# Mutating a minibinder against arsenate reductase BH3485

The surface this binder covers on arsenate reductase BH3485, from Synechococcales, is a patch of helices and loops where arginines and lysines lie among small polar residues. The binder is a helical protein of 71 residues. All structures and changes in binding described here are computed, not measured.

Target sequence: MAPPIKVYSYSRCSTCRKALAWLDANNLAYEVVDITIAPPSKEVLSLAFERLVRRQLLFNTSGQSYRALGAQVVKAMSDDDALTALAADGRLIKRPFVALPSGDFLVGFKPEDWNQALLG

Starting binder: QHHHYSKEEKAIIRELLAIVLAMKDYLFKHHPDEDSPEVEKGILPPRSDEEKDLMSQLNELEVLFAEMIQQ

Here is the predicted structure of the unmutated complex.
């Protein structure tokens, strides 16, 4: 059974609100999970990492959690340590983090990517 | 291939890094992320997508300049 579109998001995130509005405008059903309360597991993050071009795309680099770690520290992490850190702190994960029924992922809101993945 | 920078070149790179760090501090204080107390309290608006992109670029420059100083 294919799962619904699952959107890990944060209510005060403007990018997340734009993404949900886009889904609504295109009549796509989805469920929302608060990324700060129930972040994607390390296993889910590992699958997303395998599908993304760069590990950096998984990080919310503009936020307080990333600032507290420091850009140089994050750059020096092993992939396993990076995934552990992301799983331990949902504020560190770039949002919206979206798991598709296909098993693929969308991270961040880029209308061109969302058009291709969900409307093509 | 590593490039070894002179003492004079590293001094310039350190000044650039200091500017990057100052810009990050300014953005964080005046254009805070959505998780900050100032946004939660309604004192400041949350950071725009453009400001998030700028912060991301500043983090990349920080890493670059820090690496150049080590060479």
């Amino acid at each position: 059974m294919a799962p619904p579109i699952k959107v890990y998001s944060y209510s005060r995130c403007s990018t997340c609100r734009k993404a949900l509005a886009w889904l609504d405008a295109n009549n796509l059903a989805y469920e929302v999970v608060d990324i700060t309360i129930a972040p994607p597991s390390k296993e889910v993050l590992s699958l997303a990492f395998e599908r993304l071009v760069r590990r950096q795309l998984l990080f919310n680099t503009s936020g307080q959690s990333y600032r507290a770690l420091g850009a140089q520290v994050v750059k020096a992490m092993s992939d396993d340590d990076a995934l552990t850190a992301l799983a331990a702190d949902g504020r560190l994960i770039k949002r919206p983090f979206v798991a598709l029924p296909s098993g693929d992922f969308l991270v961040g809101f880029k209308p061109e990517d969302w058009n291709q993945a969900l409307l093509g | 291939q590593h490039h070894h920078y002179s003492k004079e070149e590293k001094a310039i790179i350190r000044e650039l890094l200091a500017i990057v760090l100052a810009m990050k501090d300014y953005l964080f204080k005046h254009h805070p992320d959505e998780d900050s107390p100032e946004v939660e309290k309604g004192i400041l608006p949350p950071r725009s997508d453009e400001e998030k992109d700028l912060m991301s670029q500043l983090n990349e420059l920080e890493v670059l300049f820090a690496e150049m100083i080590q060479q």

In the starting model, D25 and F28 of binder helix 1 meet target R67, and the following loop presents D33, E34 and D35 to a region including target Y10, G63, R91 and R95. Binder helix 3 runs from target T15 and K18, past the T61–G63 loop, to A71, Q72 and K75. Each step mutates the running best, initially this design, and is compared with it.

## Step 1: R47M

The predicted verdict on R47M is that it stabilizes binding. In the loop before helix 3, arginine's hydrogen bond to the backbone of target S62 gives way to methionine resting against that serine. Salt bridges also appear from binder D33 to target R95 and binder E60 to target R54. Shedding a positive charge plausibly suits so basic a surface. R47M is carried forward.

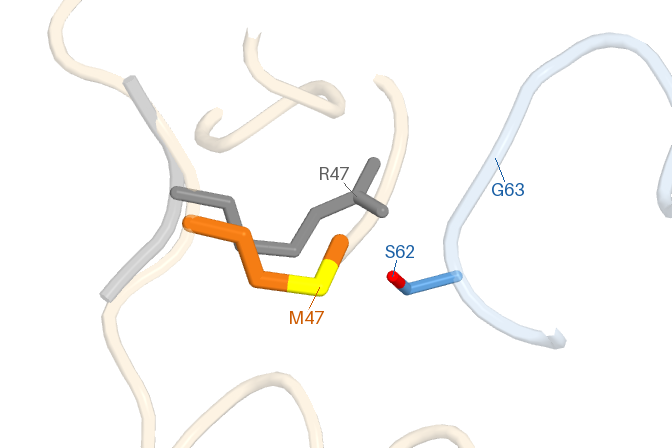
R47M beside target S62 and G63, with the old side chain gray, the new one orange and target residues blue. Throughout, dashed lines are the polar contacts of just the one model drawn; the description keeps to bonds found in a majority of the models.

## Step 2: D33W/E60N

Following D33W/E60N, the modelled complex shows impaired binding. Tryptophan at loop position 33 lies against target G63 and Q64 but cannot keep the salt bridge to R95. On helix 3, asparagine gives up the bridge to target R54 and only grazes Q56. Either lost charge could be responsible, and the pair is dropped.

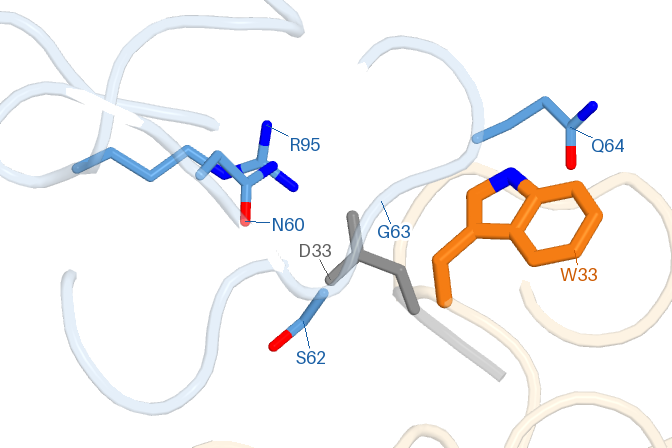
D33W with target N60, S62, G63, Q64 and R95.

## Step 3: E60L/E62Q

The computed outcome of E60L/E62Q is a greatly destabilized complex. Leucine trades the salt bridge with target R54 for contact with Q56, while glutamine loses the hydrogen bond to target Q72 and hardly reaches the surface. Removing these acids from helix 3 probably costs both specific pairing and general attraction. Neither mutation is kept.

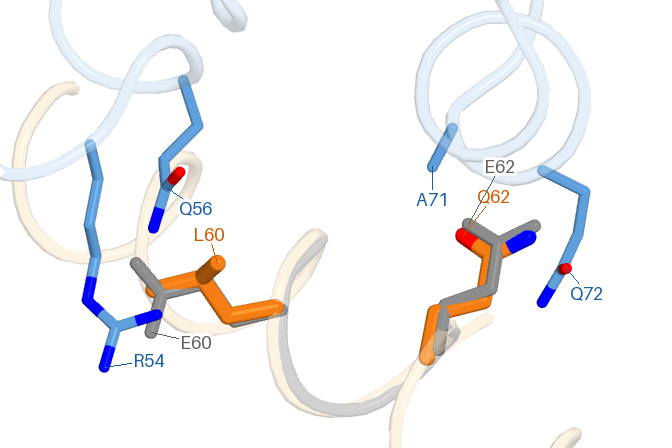
E60L and E62Q with target R54, Q56, A71 and Q72.

## Step 4: S56D/V63I

It seems from the prediction that S56D/V63I binds more strongly than the running best. On helix 3, serine only brushes target T61, whereas aspartate hydrogen-bonds to it and pairs with target K94. Isoleucine covers target A71 and K75 as valine does. Nearby, binder D53 gains a salt bridge to target K110, though binder N59 loses its hydrogen bond to the target backbone. The new charge pairs are a likely explanation, but this step cannot separate the mutations. Both are carried forward.

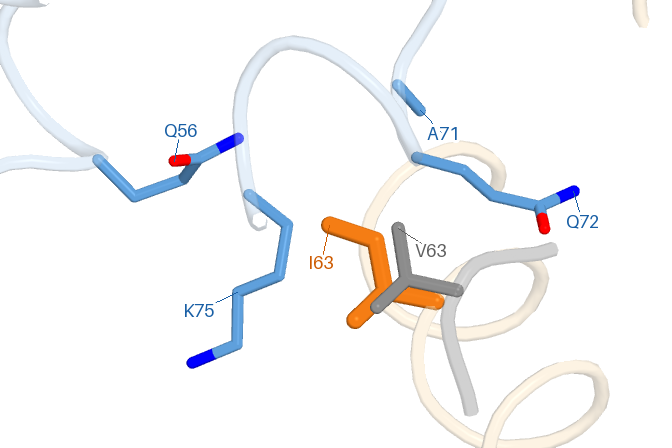
V63I with target Q56, A71, Q72 and K75.

## Step 5: A11E/D35M

A11E/D35M is expected to show weaker binding than the running best. Position 11, on helix 1, makes no lasting target contact in either form. In the loop, methionine touches target Y10, T36 and R91, but lacks aspartate's hydrogen bond to Y10 and salt bridge to R91. That makes D35M the likelier cause, and the pair is discarded.

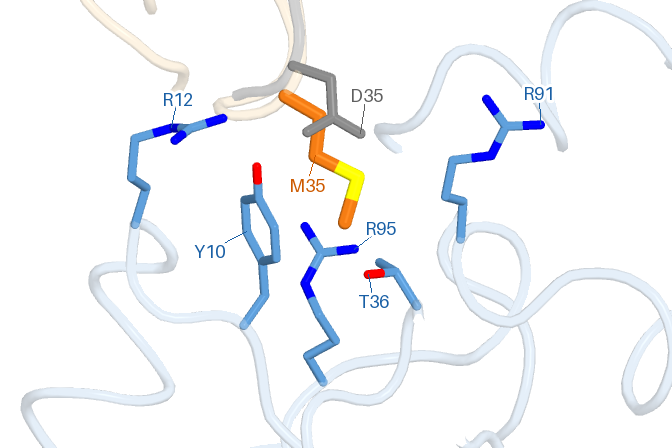
D35M with target Y10, R12, T36, R91 and R95.

## Step 6: P37E/I63V

Modelling P37E/I63V suggests better binding. Position 37, on helix 2, has no stable target contact before or after, and the restored valine still sits against target A71 and K75. Binder D35 gains a backbone hydrogen bond to target R12. Replacing proline may let the adjacent loop settle, or the extra negative charge may help, but a contribution from valine cannot be excluded. This variant becomes the running best.

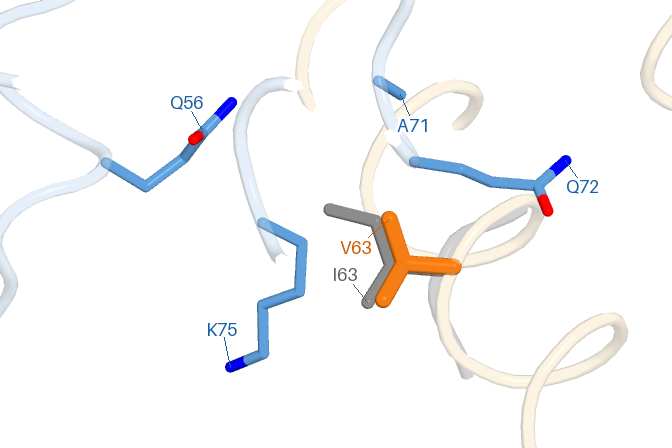
I63V with target Q56, A71, Q72 and K75.

## Step 7: D35M/I43E

For D35M/I43E, the computed verdict is destabilizing. Methionine again exchanges polar bonds to target Y10 and R91 for simple packing, and the backbone hydrogen bond to target R12 goes too. Binder loop position 43 has no steady partner as either residue, so suspicion falls on D35M. The running best stands.

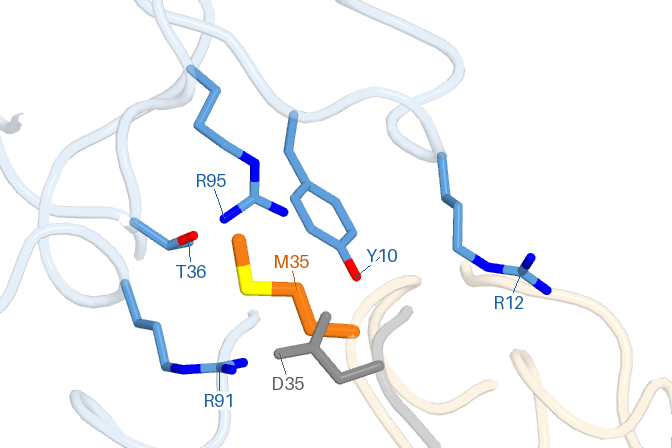
D35M among target Y10, R12, T36, R91 and R95.

## Step 8: D25W

Following D25W, predicted binding is about unchanged. The helix 1 aspartate forms a salt bridge with target R67, which tryptophan only skims. This bridge therefore appears dispensable, perhaps because pairing the charges scarcely repays the cost of taking them from water. With no gain, the binder keeps D25.

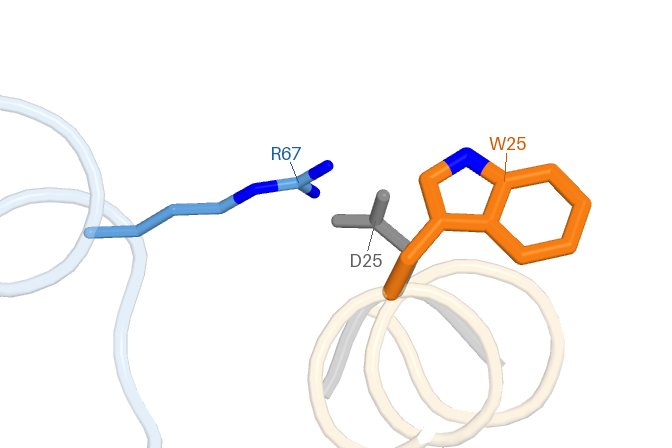
D25W beside target R67.

## Step 9: D35M/Q57K

The predicted outcome of D35M/Q57K is a less stable complex. Here methionine retains the backbone hydrogen bond to target R12, yet still lacks the side-chain bonds to Y10 and R91. Position 57, on helix 3, makes no persistent contact either way, although lysine adds positive charge near a basic target. Neither mutation is retained.

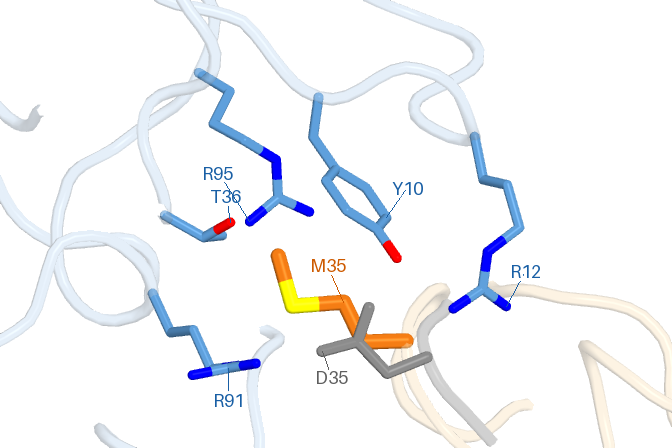
D35M near target Y10, R12, T36, R91 and R95.

## Step 10: N59I/E60M

In the model, N59I/E60M seems to bind far less strongly than the running best. Isoleucine lies against target T61 and Y66, where asparagine meets Y66 and A71, and methionine forfeits the salt bridge to target R54. Further along helix 3, binder E62 loses its hydrogen bond to target Q72 and binder A66 loses contact with it. The hydrophobic pair may seat the helix differently, and it is set aside.

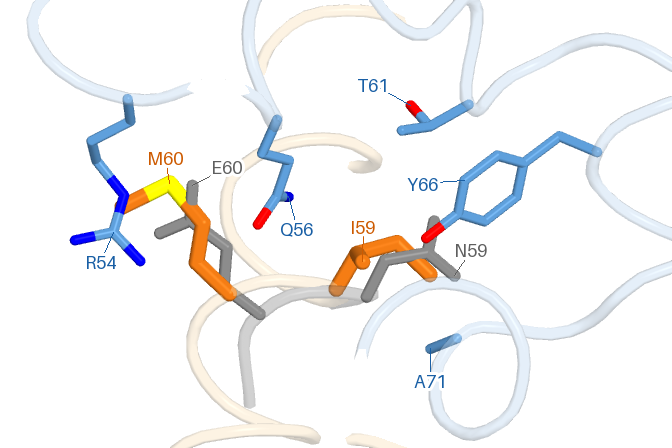
N59I and E60M with target R54, Q56, T61, Y66 and A71.

## Step 11: D35M

D35M alone is expected to bind more weakly than the running best. Methionine spreads over target Y10, T36, R91 and R95, but the hydrogen bonds to Y10 and R12 and the bridge to R91 are gone. This isolates the mutation shared by steps 5, 7 and 9: broader packing apparently cannot replace a carboxylate among arginines. The binder keeps D35.

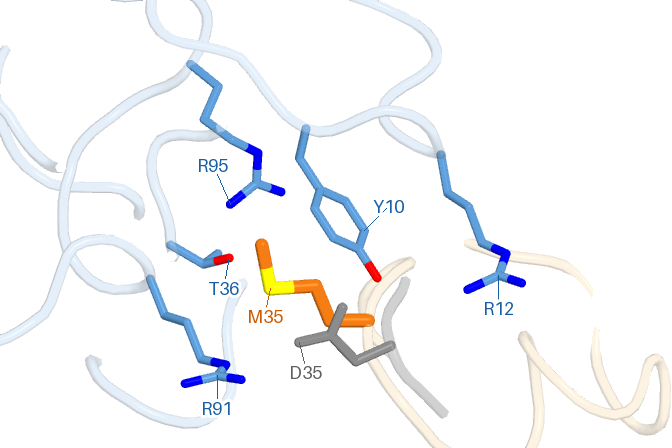
D35M against target Y10, R12, T36, R91 and R95.

## Step 12: D35N

Modelling D35N suggests much poorer binding. Asparagine has nearly the shape of aspartate and still hydrogen-bonds to target Y10, but loses the salt bridge to R91 and the backbone bond to R12. Together with D35M, this points to charge as the important property, though the contacts do not explain why asparagine fares worse than methionine. It is not adopted.

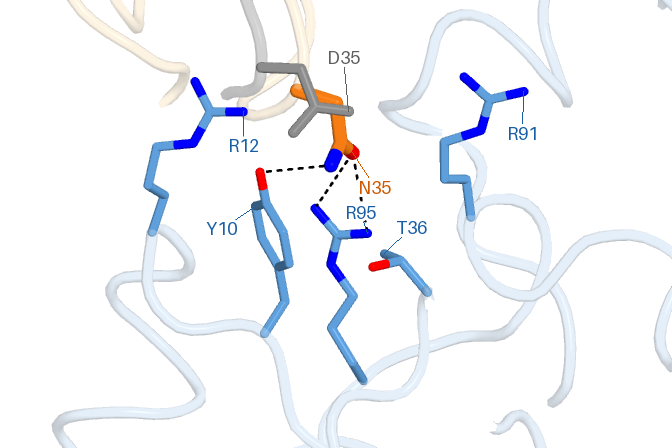
D35N with target Y10, R12, T36, R91 and R95.

## Step 13: D33E/E60R

The modelled verdict on D33E/E60R is destabilizing. Glutamate preserves aspartate's contacts with target G63 and Q64, though nearby binder D35 loses its hydrogen bonds to target Y10 and R12. Arginine at binder position 60 abandons target R54, as one would expect of like charges. Either the disturbed loop or the charge reversal could matter, and both mutations are dropped.

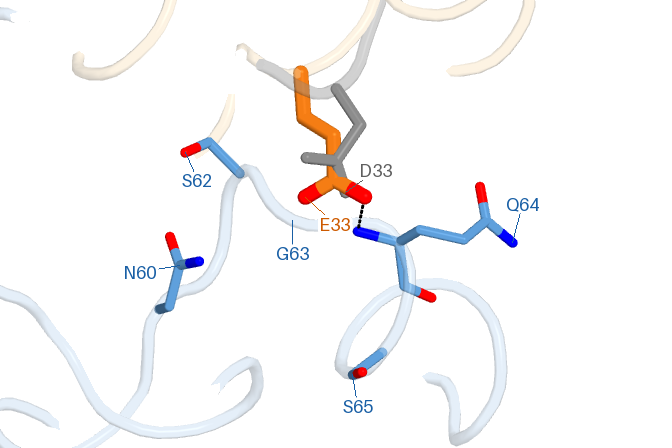
D33E with target N60, S62, G63, Q64 and S65.

## Step 14: D25G/D33H

Following D25G/D33H, computed binding is severely impaired. Glycine loses the bridge to target R67, while histidine hydrogen-bonds to target N60 and S62 instead of the Q64 backbone. Binder D35 again loses its hydrogen bonds. Since D25W gives up the same bridge without penalty, the rearranged loop or glycine's tendency to loosen a helix is a more plausible cause. The running best is unchanged.

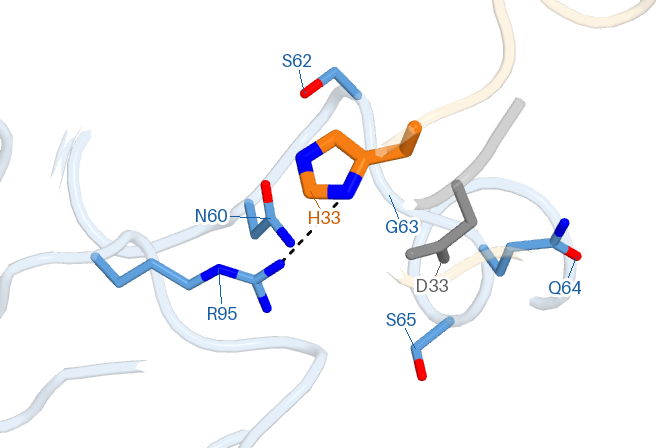
D33H with target N60, S62, G63, Q64, S65 and R95.

## Step 15: D56N

The predicted outcome of D56N is a destabilized complex. Asparagine keeps the hydrogen bond to target T61 but cannot form the salt bridge to target K94. Although other contacts shift too, this near match in shape suggests that the charge matters, supporting the reading of step 4. Aspartate stays.

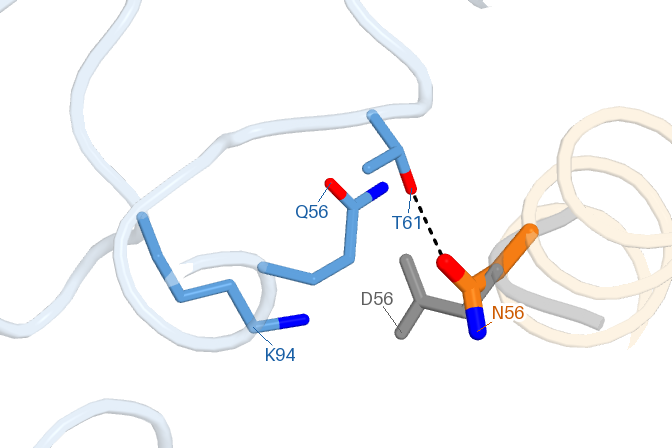
D56N with target Q56, T61 and K94.

## Step 16: F28L

It seems from the model that F28L binds much less strongly than the running best. The phenylalanine on helix 1 spans target S62, G63 and R67, whereas leucine reaches only R67. A flat ring can lie close to the exposed backbone around a glycine, which a smaller, branched side chain probably cannot match. Phenylalanine is retained.

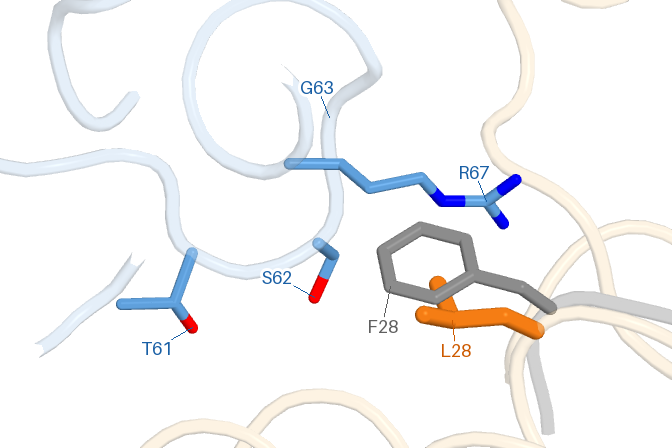
F28L with target T61, S62, G63 and R67.

## Step 17: D35Y/M55E

D35Y/M55E is expected to show far weaker binding than the running best. Tyrosine hydrogen-bonds to target R95 but gives up aspartate's polar bonds to Y10, R12 and R91. On helix 3, glutamate replaces methionine's contact with target T61 by touching S62 and pairing with R67, while binder D49 and K52 lose their hydrogen bonds to target T15. The new interactions apparently fail to repay those displaced, and the pair is discarded.

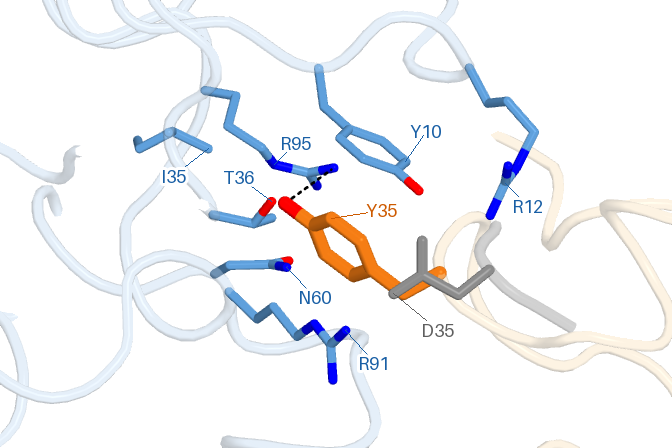
D35Y with target Y10, R12, I35, T36, N60, R91 and R95.

## Step 18: D25S/N59L

Modelling D25S/N59L suggests far poorer binding. Serine loses the bridge to target R67, and leucine adds target T61 to asparagine's contacts with Y66 and A71. As in step 10, target Q72 loses its hydrogen bond with binder E62 and its contact with binder A66. A hydrophobic residue at binder position 59 may displace this end of helix 3, though neither step tests that alone. Neither mutation is kept.

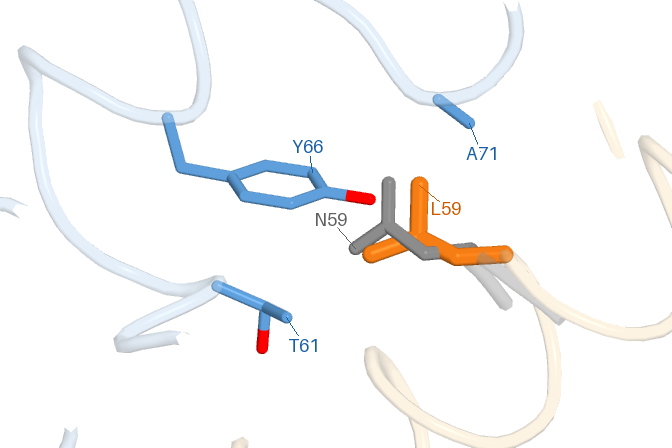
N59L with target T61, Y66 and A71.

## Step 19: D33E/K52S

For D33E/K52S, the predicted verdict is strongly destabilizing. Glutamate again holds target G63 and Q64, but binder E34 loses its bridge to target R95 and binder D35 its backbone bond to target R12. On helix 3, the short serine lacks lysine's hydrogen bond to target T15. The mutations cannot be separated, but removing a positive charge evidently guarantees no gain. The pair is dropped.

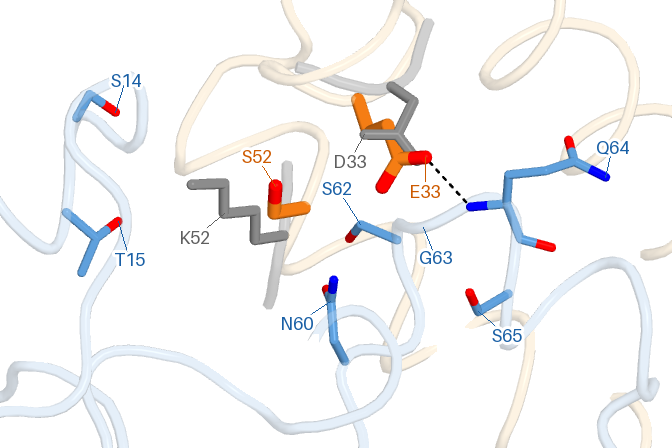
D33E and K52S with target S14, T15, N60, S62, G63, Q64 and S65.

## The final design: P37E/R47M/S56D

The overall best is the design from step 6, predicted to bind far better than the start, with a confidently modelled interface. It carries P37E, R47M and S56D, with binder position 63 back to valine.

Final binder: QHHHYSKEEKAIIRELLAIVLAMKDYLFKHHPDEDSEEVEKGILPPMSDEEKDLMDQLNELEVLFAEMIQQ

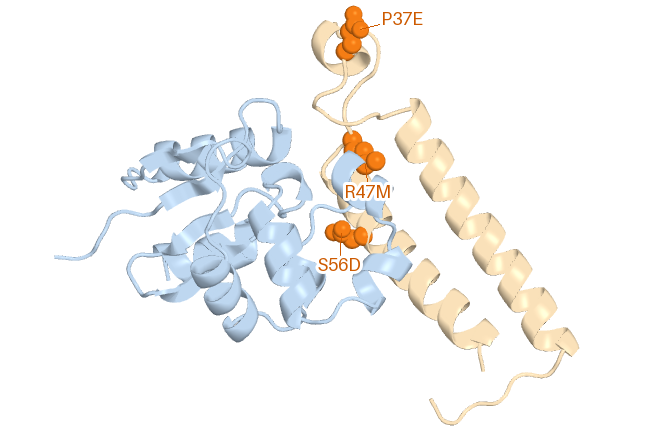
The whole final complex, with the target pale blue, the binder pale orange and the side chains that differ from the start as orange spheres.

## What this target wants from a binder

The predictions favor acids placed against the target's basic residues. The clearest cases are binder D35, facing target Y10 and R91, and binder D56, facing target T61 and K94; even asparagine falls short at both. Glutamates at binder positions 60 and 62, opposite target R54 and Q72, also look valuable, though that evidence comes from paired mutations.

Over the target's T61–G63 loop, the predictions favor the aromatic ring of binder F28 over leucine, and methionine over arginine at binder position 47. Paired mutations more tentatively support keeping binder D33, K52 and N59, and combining E37 with V63. Binder position 25 tolerates tryptophan despite losing its salt bridge.

The changes to avoid, by these predictions, are neutralizing the key acids, shrinking binder F28, and probably enlarging binder D33 or making binder N59 hydrophobic. On this surface, extra packing is not predicted to make up for a well-placed charge.